# A nanobody against a CBS domain-containing protein

The binder covers an acidic surface on a CBS domain-containing protein from Planctomycetota, spanning a helix, the loop before it and the chain's N-terminus. All structures and binding outcomes here are computed rather than measured.

Target: MLEAKDIMTKQVVCIKKDTPIFEAIRLMADNNITGIPVVKDDRTLVGMLSEQDVLRLFHTYDDEKDRTVNDFMTQPAIHFEEHELLLDVCYCLRDNSIRRVPVTSNGKVTGVISRSDILKCIIKQAEKNNLQKAGKSK

Starting nanobody: EVQLVESGGGLVQAGESLRLSCAASGSISSSRPAGWYRQPPGKQREGVAAIHDEVLAAYAESVKGRFAISKANAKNTVYLQMNSLRPEDTAVYYCKVRFGSQPYWGQGTQVTVSS

Modelled complex:
């Protein structure tokens, strides 16, 4: 029924592969996000940097502090085109234990979908059903 | 590497039915998401139906009640039963299966519905 574009968050924080890794970690922490799409200048998706990708820096910071996102990012990035069905996205997030996926149009990032976006959709549907049930009890 | 081959397309009249098949070269399981998409002439590819597990299916509003997606895991095949076809259902139909996190697409099969 719903497509990825129907529920995606359109305000997407993105980074480039040459971004210093510490800057990327600061962005994730400051924005309370678990993953950031890695893009080219034209927003073409090239990878995904997640909190899991950078956990090793807890032990190795002094050795790797000068590295970039390119050294840590996941390639290829798990992503969906805008027209793909939301059911497919939901099970991908569940089955791969991931929290966010980029949404693209012709390979360029236009949004992200998180588990929180899906939960908000479920809540909206439940509230709509309750209002319809109350309206019909007349 | 997984290859997907669609079949069952063709030219039919409005109101008729077609059954599309998508044979996968690799094992598909009840937990692997599978779906059908279509690209109408001059338009972007759009989702038609998706299935996950044995019974969890979703459909585009334009096909709900007319189309049914199913999987036969023993045959590594995904099906799309298309009933009460309309001219606006004319498109190239593609199957998609995800293995791990990677989508695999078929080459497409043409469905043409004449009025």
């Amino acid at each position: 029924m719903l497509e990825a574009k129907d529920i995606m968050t359109k305000q997407v924080v993105c980074i480039k592969k040459d971004t210093p890794i510490f800057e990327a970690i600061r962005l994730m922490a400051d924005n309370n996000i678990t993953g950031i799409p890695v893009v080219k200048d034209d927003r073409t998706l090239v990878g995904m940097l997640s909190e899991q990708d950078v956990l090793r820096l807890f032990h190795t910071y002094d050795d790797e502090k000068d590295r970039t996102v390119n050294d840590f990012m996941t390639q290829p990035a798990i992503h969906f085109e805008e027209h793909e069905l939301l059911l497919d996205v939901c099970y991908c997030l569940r089955d791969n234990s991931i929290r966010r996926v980029p949404v693209t149009s012709n390979g360029k990032v236009t949004g992200v979908i998180s588990r929180s976006d899906i939960l908000k959709c479920i809540i909206k549907q439940a509230e709509k059903n309750n209002l319809q049930k109350a309206g019909k009890s007349k | 590497e997984v290859q997907l081959v669609e079949s069952g397309g063709g030219l039919v009249q409005a109101g008729e039915s077609l059954r599309l098949s998508c044979a996968a070269s690799g094992s598909i399981s009840s937990s692997r998401p599978a779906g059908w998409y279509r690209q109408p002439p001059g338009k972007q590819r759009e989702g038609v139906a998706a299935i996950h597990d044995e019974v969890l299916a979703a459909y585009a509003e334009s096909v709900k009640g007319r189309f049914a997606i199913s999987k036969a895991n023993a045959k590594n095949t995904v099906y799309l039963q298309m009933n009460s076809l309309r001219p606006e259902d004319t498109a190239v139909y593609y199957c998609k299966v995800r293995f791990g996190s990677q989508p695999y697409w078929g080459q497409g099969t043409q469905v043409t519905v004449s009025s």

Numbering runs sequentially along each chain, not by an antibody scheme. Every edit is in the binder, and each mutant is built on and compared with the baseline, the best design so far.

## The binder's CDR loops and the target's acidic patch

Q: Would P33L with R98H disrupt binding to the target?

A: Yes, predicted binding is disrupted. Pro33 in CDR1 only grazes target Asp88, but Arg98 in CDR3 forms a salt bridge with target Glu84, hydrogen-bonds to the target's His79 backbone and lies against its Phe80. Shorter, mostly neutral histidine probably cannot do all this, though the mutant has no reliable placement to confirm it.

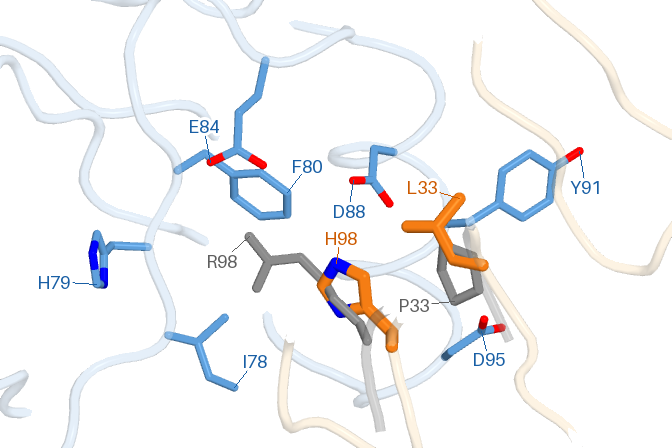
R98H and P33L are laid onto the earlier pose near target His79, Phe80, Glu84 and Asp88, with old side chains gray, new ones orange and target residues blue. Only one of the repeated predictions is pictured each time, with dashes for its possible hydrogen bonds; some don't hold up in repeat predictions, and the text doesn't count them.

Q: Would L56F, R98L and G100L together be a gain or a loss for binding?

A: A predicted loss. Leu56 in CDR2 rests on target Tyr91, while Gly100 in CDR3 has no steady partner. The new contacts are uncertain, but leucine at 98 cannot form a salt bridge, making it a plausible culprit.

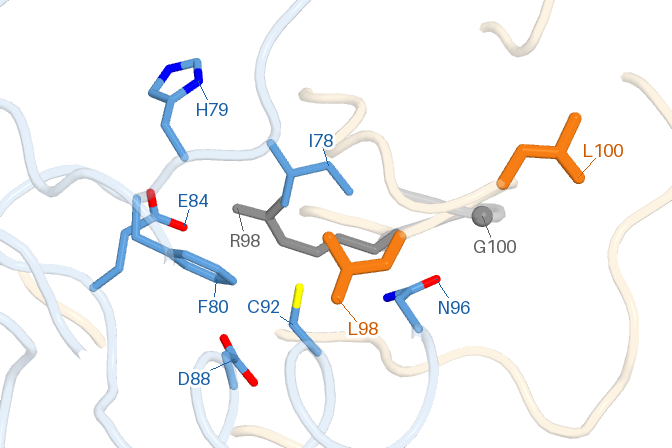
R98L and G100L are shown with target Ile78, His79, Phe80 and Glu84.

Q: Is the S31A, D53W, S101T mutant worse at binding than the baseline?

A: Yes, it is modelled as worse, and its position is unclear. Ser31 in CDR1 brushes target Asp95, and Ser101 in CDR3 meets target Ile78. The most drastic edit is in CDR2, where bulky tryptophan removes Asp53's salt bridge to target Arg94.

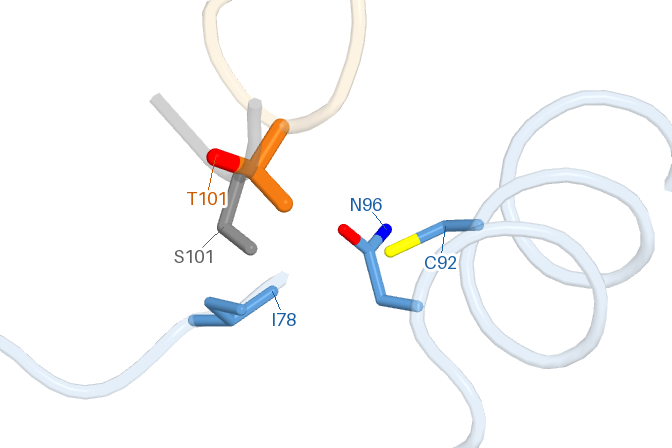
S101T is shown with target Ile78, Cys92 and Asn96.

Q: Does R98N with S101G disrupt the binder's association with the target?

A: Yes, in the prediction. Asparagine lacks arginine's reach and charge for target Glu84, and glycine leaves no side chain to meet target Ile78. Either could matter, since no dependable arrangement emerges.

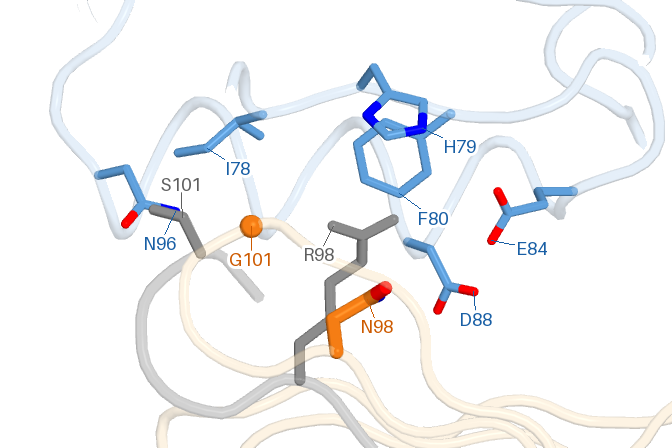
R98N and S101G are shown with target Ile78, His79, Phe80 and Glu84.

## CDR1, CDR2 and the target helix

Q: Does L56Y with A57K sacrifice binding strength?

A: No, predicted strength is about preserved, although the mutant's placement is doubtful. Tyrosine could take over Leu56's contact with target Tyr91, and neighboring Ala57 has no steady contact to lose. The baseline stays.

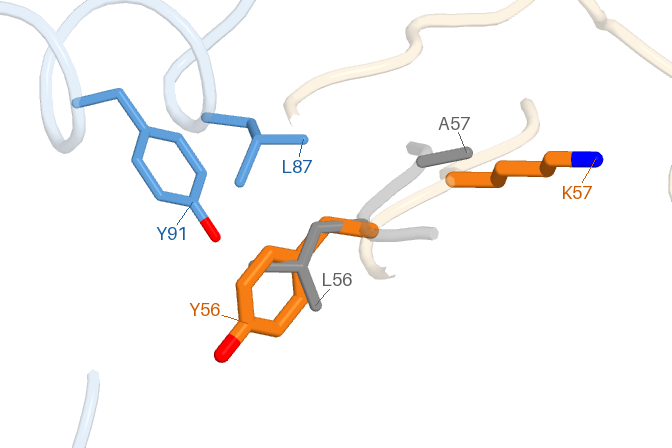
L56Y and A57K are shown with target Leu87 and Tyr91.

Q: In what direction, if any, would A50P with A58H move binding?

A: Downward, by prediction. These CDR2 alanines sit against target leucines, Ala50 on Leu85 and Ala58 on Leu87. Proline may distort the backbone and histidine may crowd the contact, but the modelled complex is too uncertain to tell.

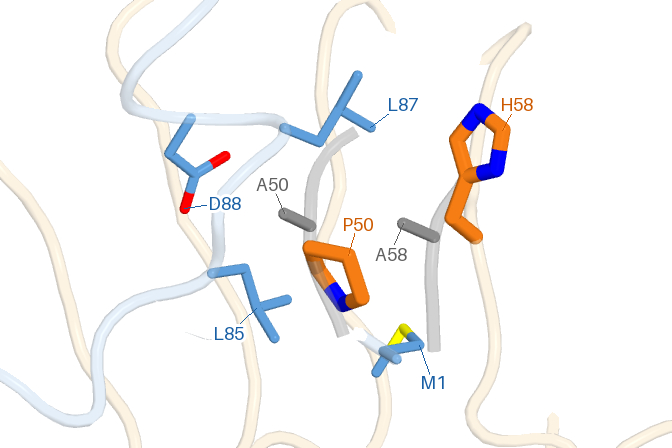
A58H and A50P are shown with target Leu85 and Leu87.

Q: Would R32Q with H52Y disrupt binding?

A: No, it enhances predicted binding, and both edits enter the baseline. His52 touches target Tyr91 and hydrogen-bonds to target Asp95. Tyr52 instead spreads over the target's Leu87, Asp88 and Tyr91, hydrogen-bonding to Asp88. Gln32 takes up a bond to target Asp95, whereas Arg32 has no steady partner.

Binder Pro33 and Asp53 also settle against target Asp88 and Tyr91 respectively, while binder Leu56 and Ala58 lose their packing. Broader coverage by the tyrosine ring may help, but neither edit is isolated.

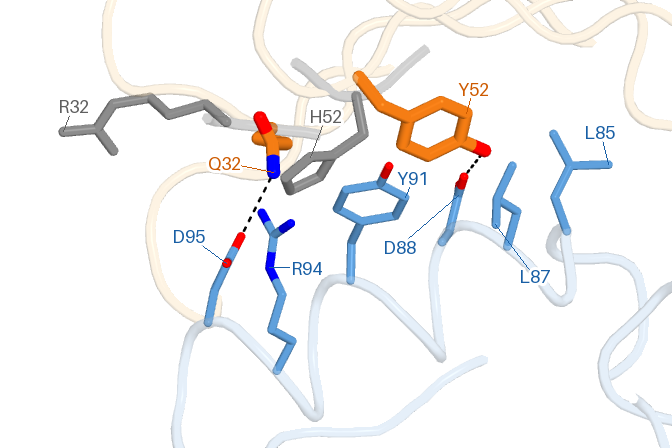
H52Y and R32Q are shown with target Leu87, Asp88, Tyr91 and Asp95.

Q: Would P33A with D53N be a gain or a loss?

A: A large predicted loss, with no trustworthy pose. Alanine offers target Asp88 less surface than Pro33 does. Asparagine keeps roughly the shape of Asp53, which lies on target Tyr91, but drops the charge that pairs with target Arg94.

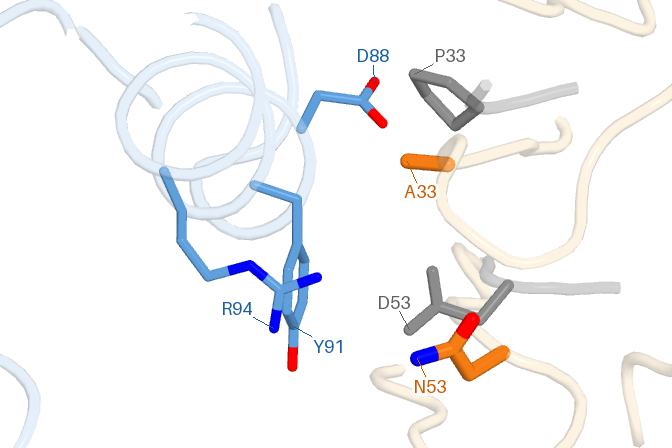
D53N and P33A are shown with target Asp88, Tyr91 and Arg94.

## Charge pairs and helix contacts

Q: Is the D53G, R98D mutant worse at binding than the baseline?

A: Yes, it is computed to be worse, and it cannot be placed reliably. Glycine gives up Asp53's contacts with target Tyr91 and Arg94. Aspartate at 98 reverses the charge facing target Glu84, presumably turning attraction into repulsion.

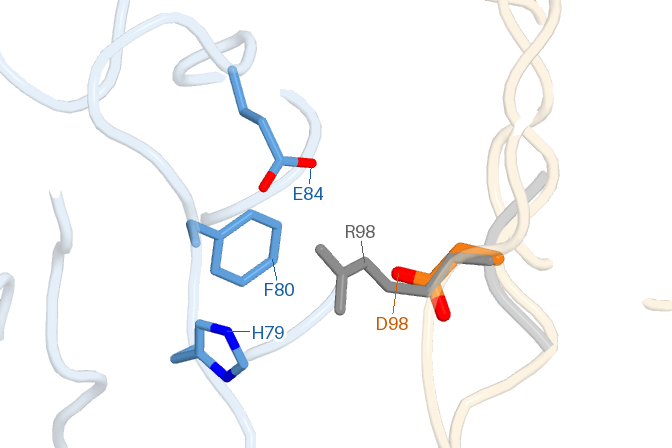
R98D is laid onto the earlier pose beside target His79, Phe80 and Glu84.

Q: Does Q32R with Y52M disrupt association?

A: Yes, modelled association suffers. The pair removes Gln32, which bonds to target Asp95, and restores the original arginine. Methionine is hydrophobic but lacks Tyr52's ring and its hydroxyl for target Asp88. That may explain the loss, though the new contacts are unresolved.

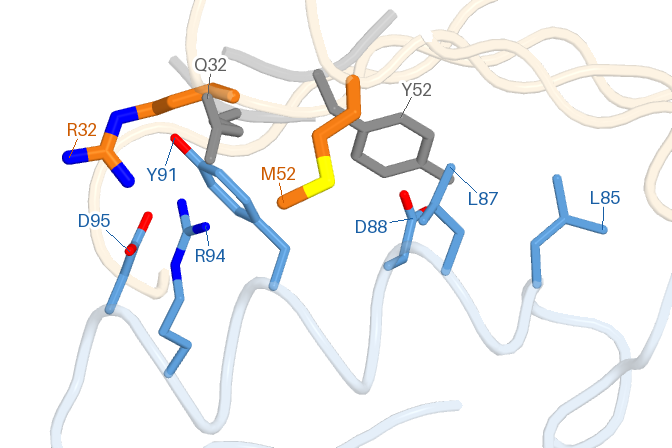
Y52M and Q32R are shown with target Leu87, Asp88, Tyr91 and Asp95.

Q: Does P33S with Q102R sacrifice binding strength?

A: No, predicted strength improves greatly, and both edits carry forward. Ser33 only skims target Asp88, where proline sits more closely. In CDR3, position 102 trades a faint touch on target Pro76 for one on target His79.

Elsewhere, binder Tyr52 adds a hydrogen bond to the backbone of target Asp88, binder Ala60 meets target Met1, and binder Ser101 reaches target Pro76. Binder Gln32 and Tyr37 lose hydrogen bonds to target Asp95 and Asp88 respectively, and binder Asp53 leaves target Tyr91. These exchanges do not explain so large a gain, though extra positive charge may suit the acidic surface.

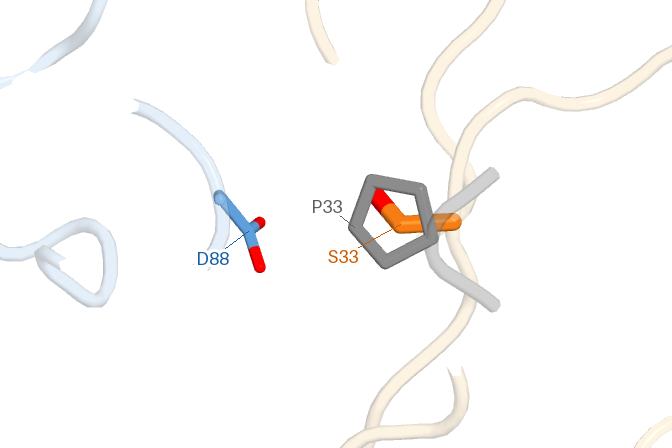
P33S is shown with target Asp88.

Q: Which way, if any, would S33Y with A50T move binding?

A: Predicted binding stays about level, so the baseline stands. Unlike the small serine, Tyr33 covers target Asp88, Tyr91 and Cys92, hydrogen-bonding to the target's Cys92 backbone and Asp95. Thr50 firms up a faint contact with target Leu85 and bonds to target Asp88.

However, binder Tyr52 gives up target Leu87 and its bonds to target Asp88, engaging the target's Arg94 and Asp95 instead. The new contacts seem to replace old ones rather than add to them.

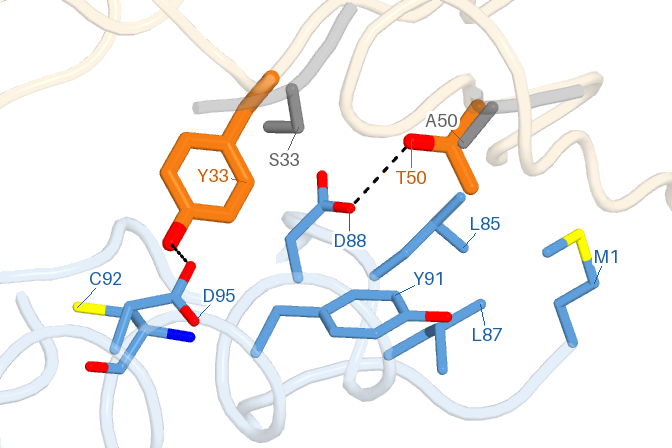
S33Y and A50T are shown with target Leu85, Asp88, Tyr91, Cys92 and Asp95.

Q: Would Y52V with K96Q disrupt binding?

A: Yes, severely in the prediction, and the pose is uncertain. Valine lacks Tyr52's breadth and hydroxyl. Neutral glutamine cannot keep the salt bridges from Lys96, in CDR3, to target Glu84 and Asp88. Both edits probably leave target Asp88 short of partners.

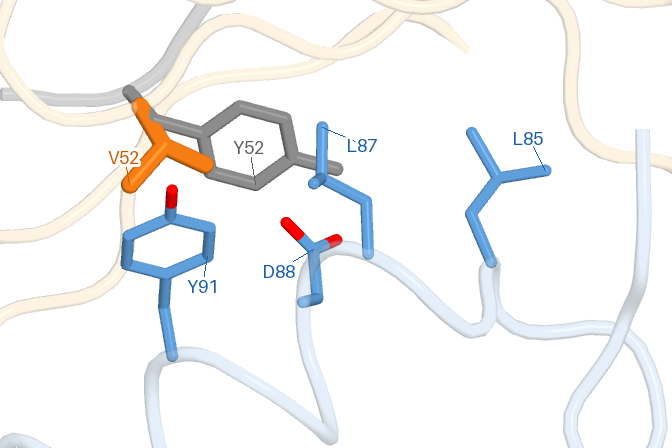
Y52V is shown with target Leu87, Asp88 and Tyr91.

Q: Would S33A, D53N and Y59G together be a gain or a loss?

A: A large computed loss, without a settled pose. Ser33 and Tyr59, in CDR2, only brush target Asp88 and Met1 respectively, though glycine could loosen the backbone. Asp53 lies near the like-charged target Asp95, but any relief from neutralizing it may be outweighed by losing the bridge to target Arg94.

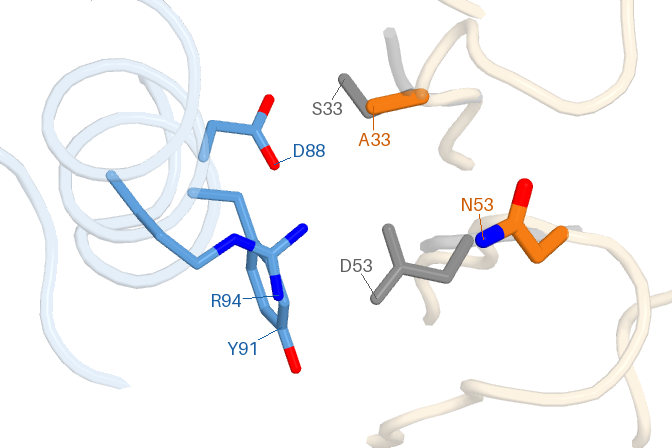
D53N and S33A are laid onto the earlier pose near target Asp88, Tyr91 and Arg94.

## CDR3 and the target loop

Q: Is the D53A, K96P, P103A mutant worse at binding than the baseline?

A: Yes, it is predicted to be far worse. It removes Asp53's pairing with target Arg94, Lys96's pairing with target Glu84 and Asp88, and the CDR3 proline that rests on target Glu81 and Glu84. Proline at 96 may also strain the backbone. With no credible placement, these effects cannot be separated.

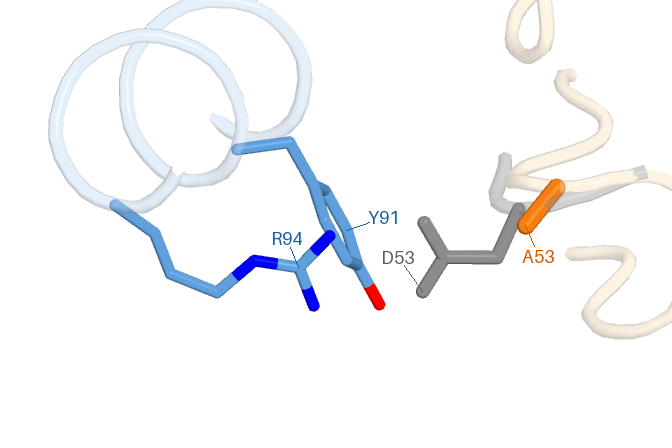
D53A is laid onto the earlier pose beside target Tyr91 and Arg94.

Q: Does combining L56F, G100V and S101I disrupt association?

A: No, predicted association is promoted, and all three edits are kept. Val100 meets target Ile78, where glycine makes no steady contact. Ile101 retains serine's contacts with target Pro76 and Ile78 and the backbone-to-backbone bond with target His79, though another bond to His79 goes. Phe56, like leucine, only grazes target Tyr91.

Binder Ser33 now hydrogen-bonds to target Asp88, and binder Asp53 returns to target Tyr91. Hydrophobic cover for target Ile78 plausibly helps, although the earlier mutant containing L56F and G100L, which also lacks Arg98, fares worse.

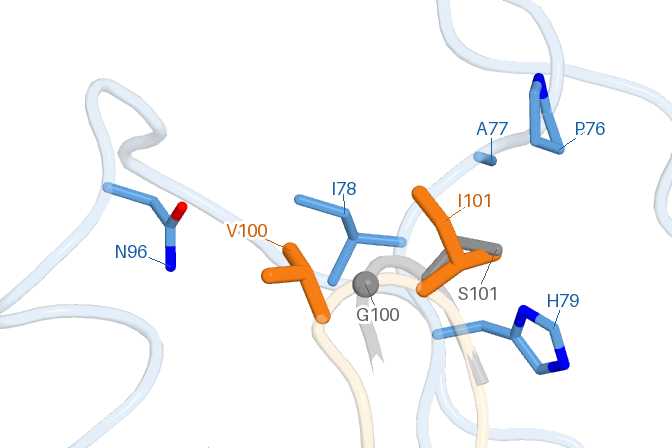
S101I and G100V are shown with target Pro76, Ile78 and His79.

## What this target wants

That last mutant is the best design overall. It carries R32Q, P33S, H52Y, L56F, G100V, S101I and Q102R, and is predicted to bind far better than the start, with a confidently modelled interface.

Final nanobody: EVQLVESGGGLVQAGESLRLSCAASGSISSSQSAGWYRQPPGKQREGVAAIYDEVFAAYAESVKGRFAISKANAKNTVYLQMNSLRPEDTAVYYCKVRFVIRPYWGQGTQVTVSS

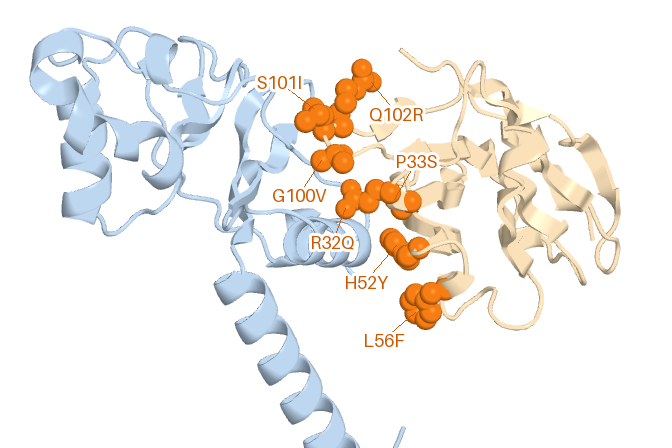
The final complex shows the target in pale blue, the binder in pale orange and the side chains that differ from the start as orange spheres.

The predictions favor complementary charges: binder Lys96 and Arg98 facing the target's Glu84 and Asp88 patch, and binder Asp53 facing target Arg94. Every mutant replacing one of these fares worse, though always alongside other edits.

On the target helix, they favor tyrosine at binder position 52, covering target Leu87, Asp88 and Tyr91, with serine at 33. Tyrosine at 33, paired with threonine at 50, brings no net gain. Near target Pro76 and Ile78, they favor branched hydrophobic side chains at binder positions 100 and 101. Framework residues Tyr37, Arg45 and Trp105, never edited, complete the modelled interface around target His83.

The predictions argue against neutralizing or reversing the paired charges, swapping binder Tyr52 for an aliphatic residue, or adding contacts at the expense of existing ones.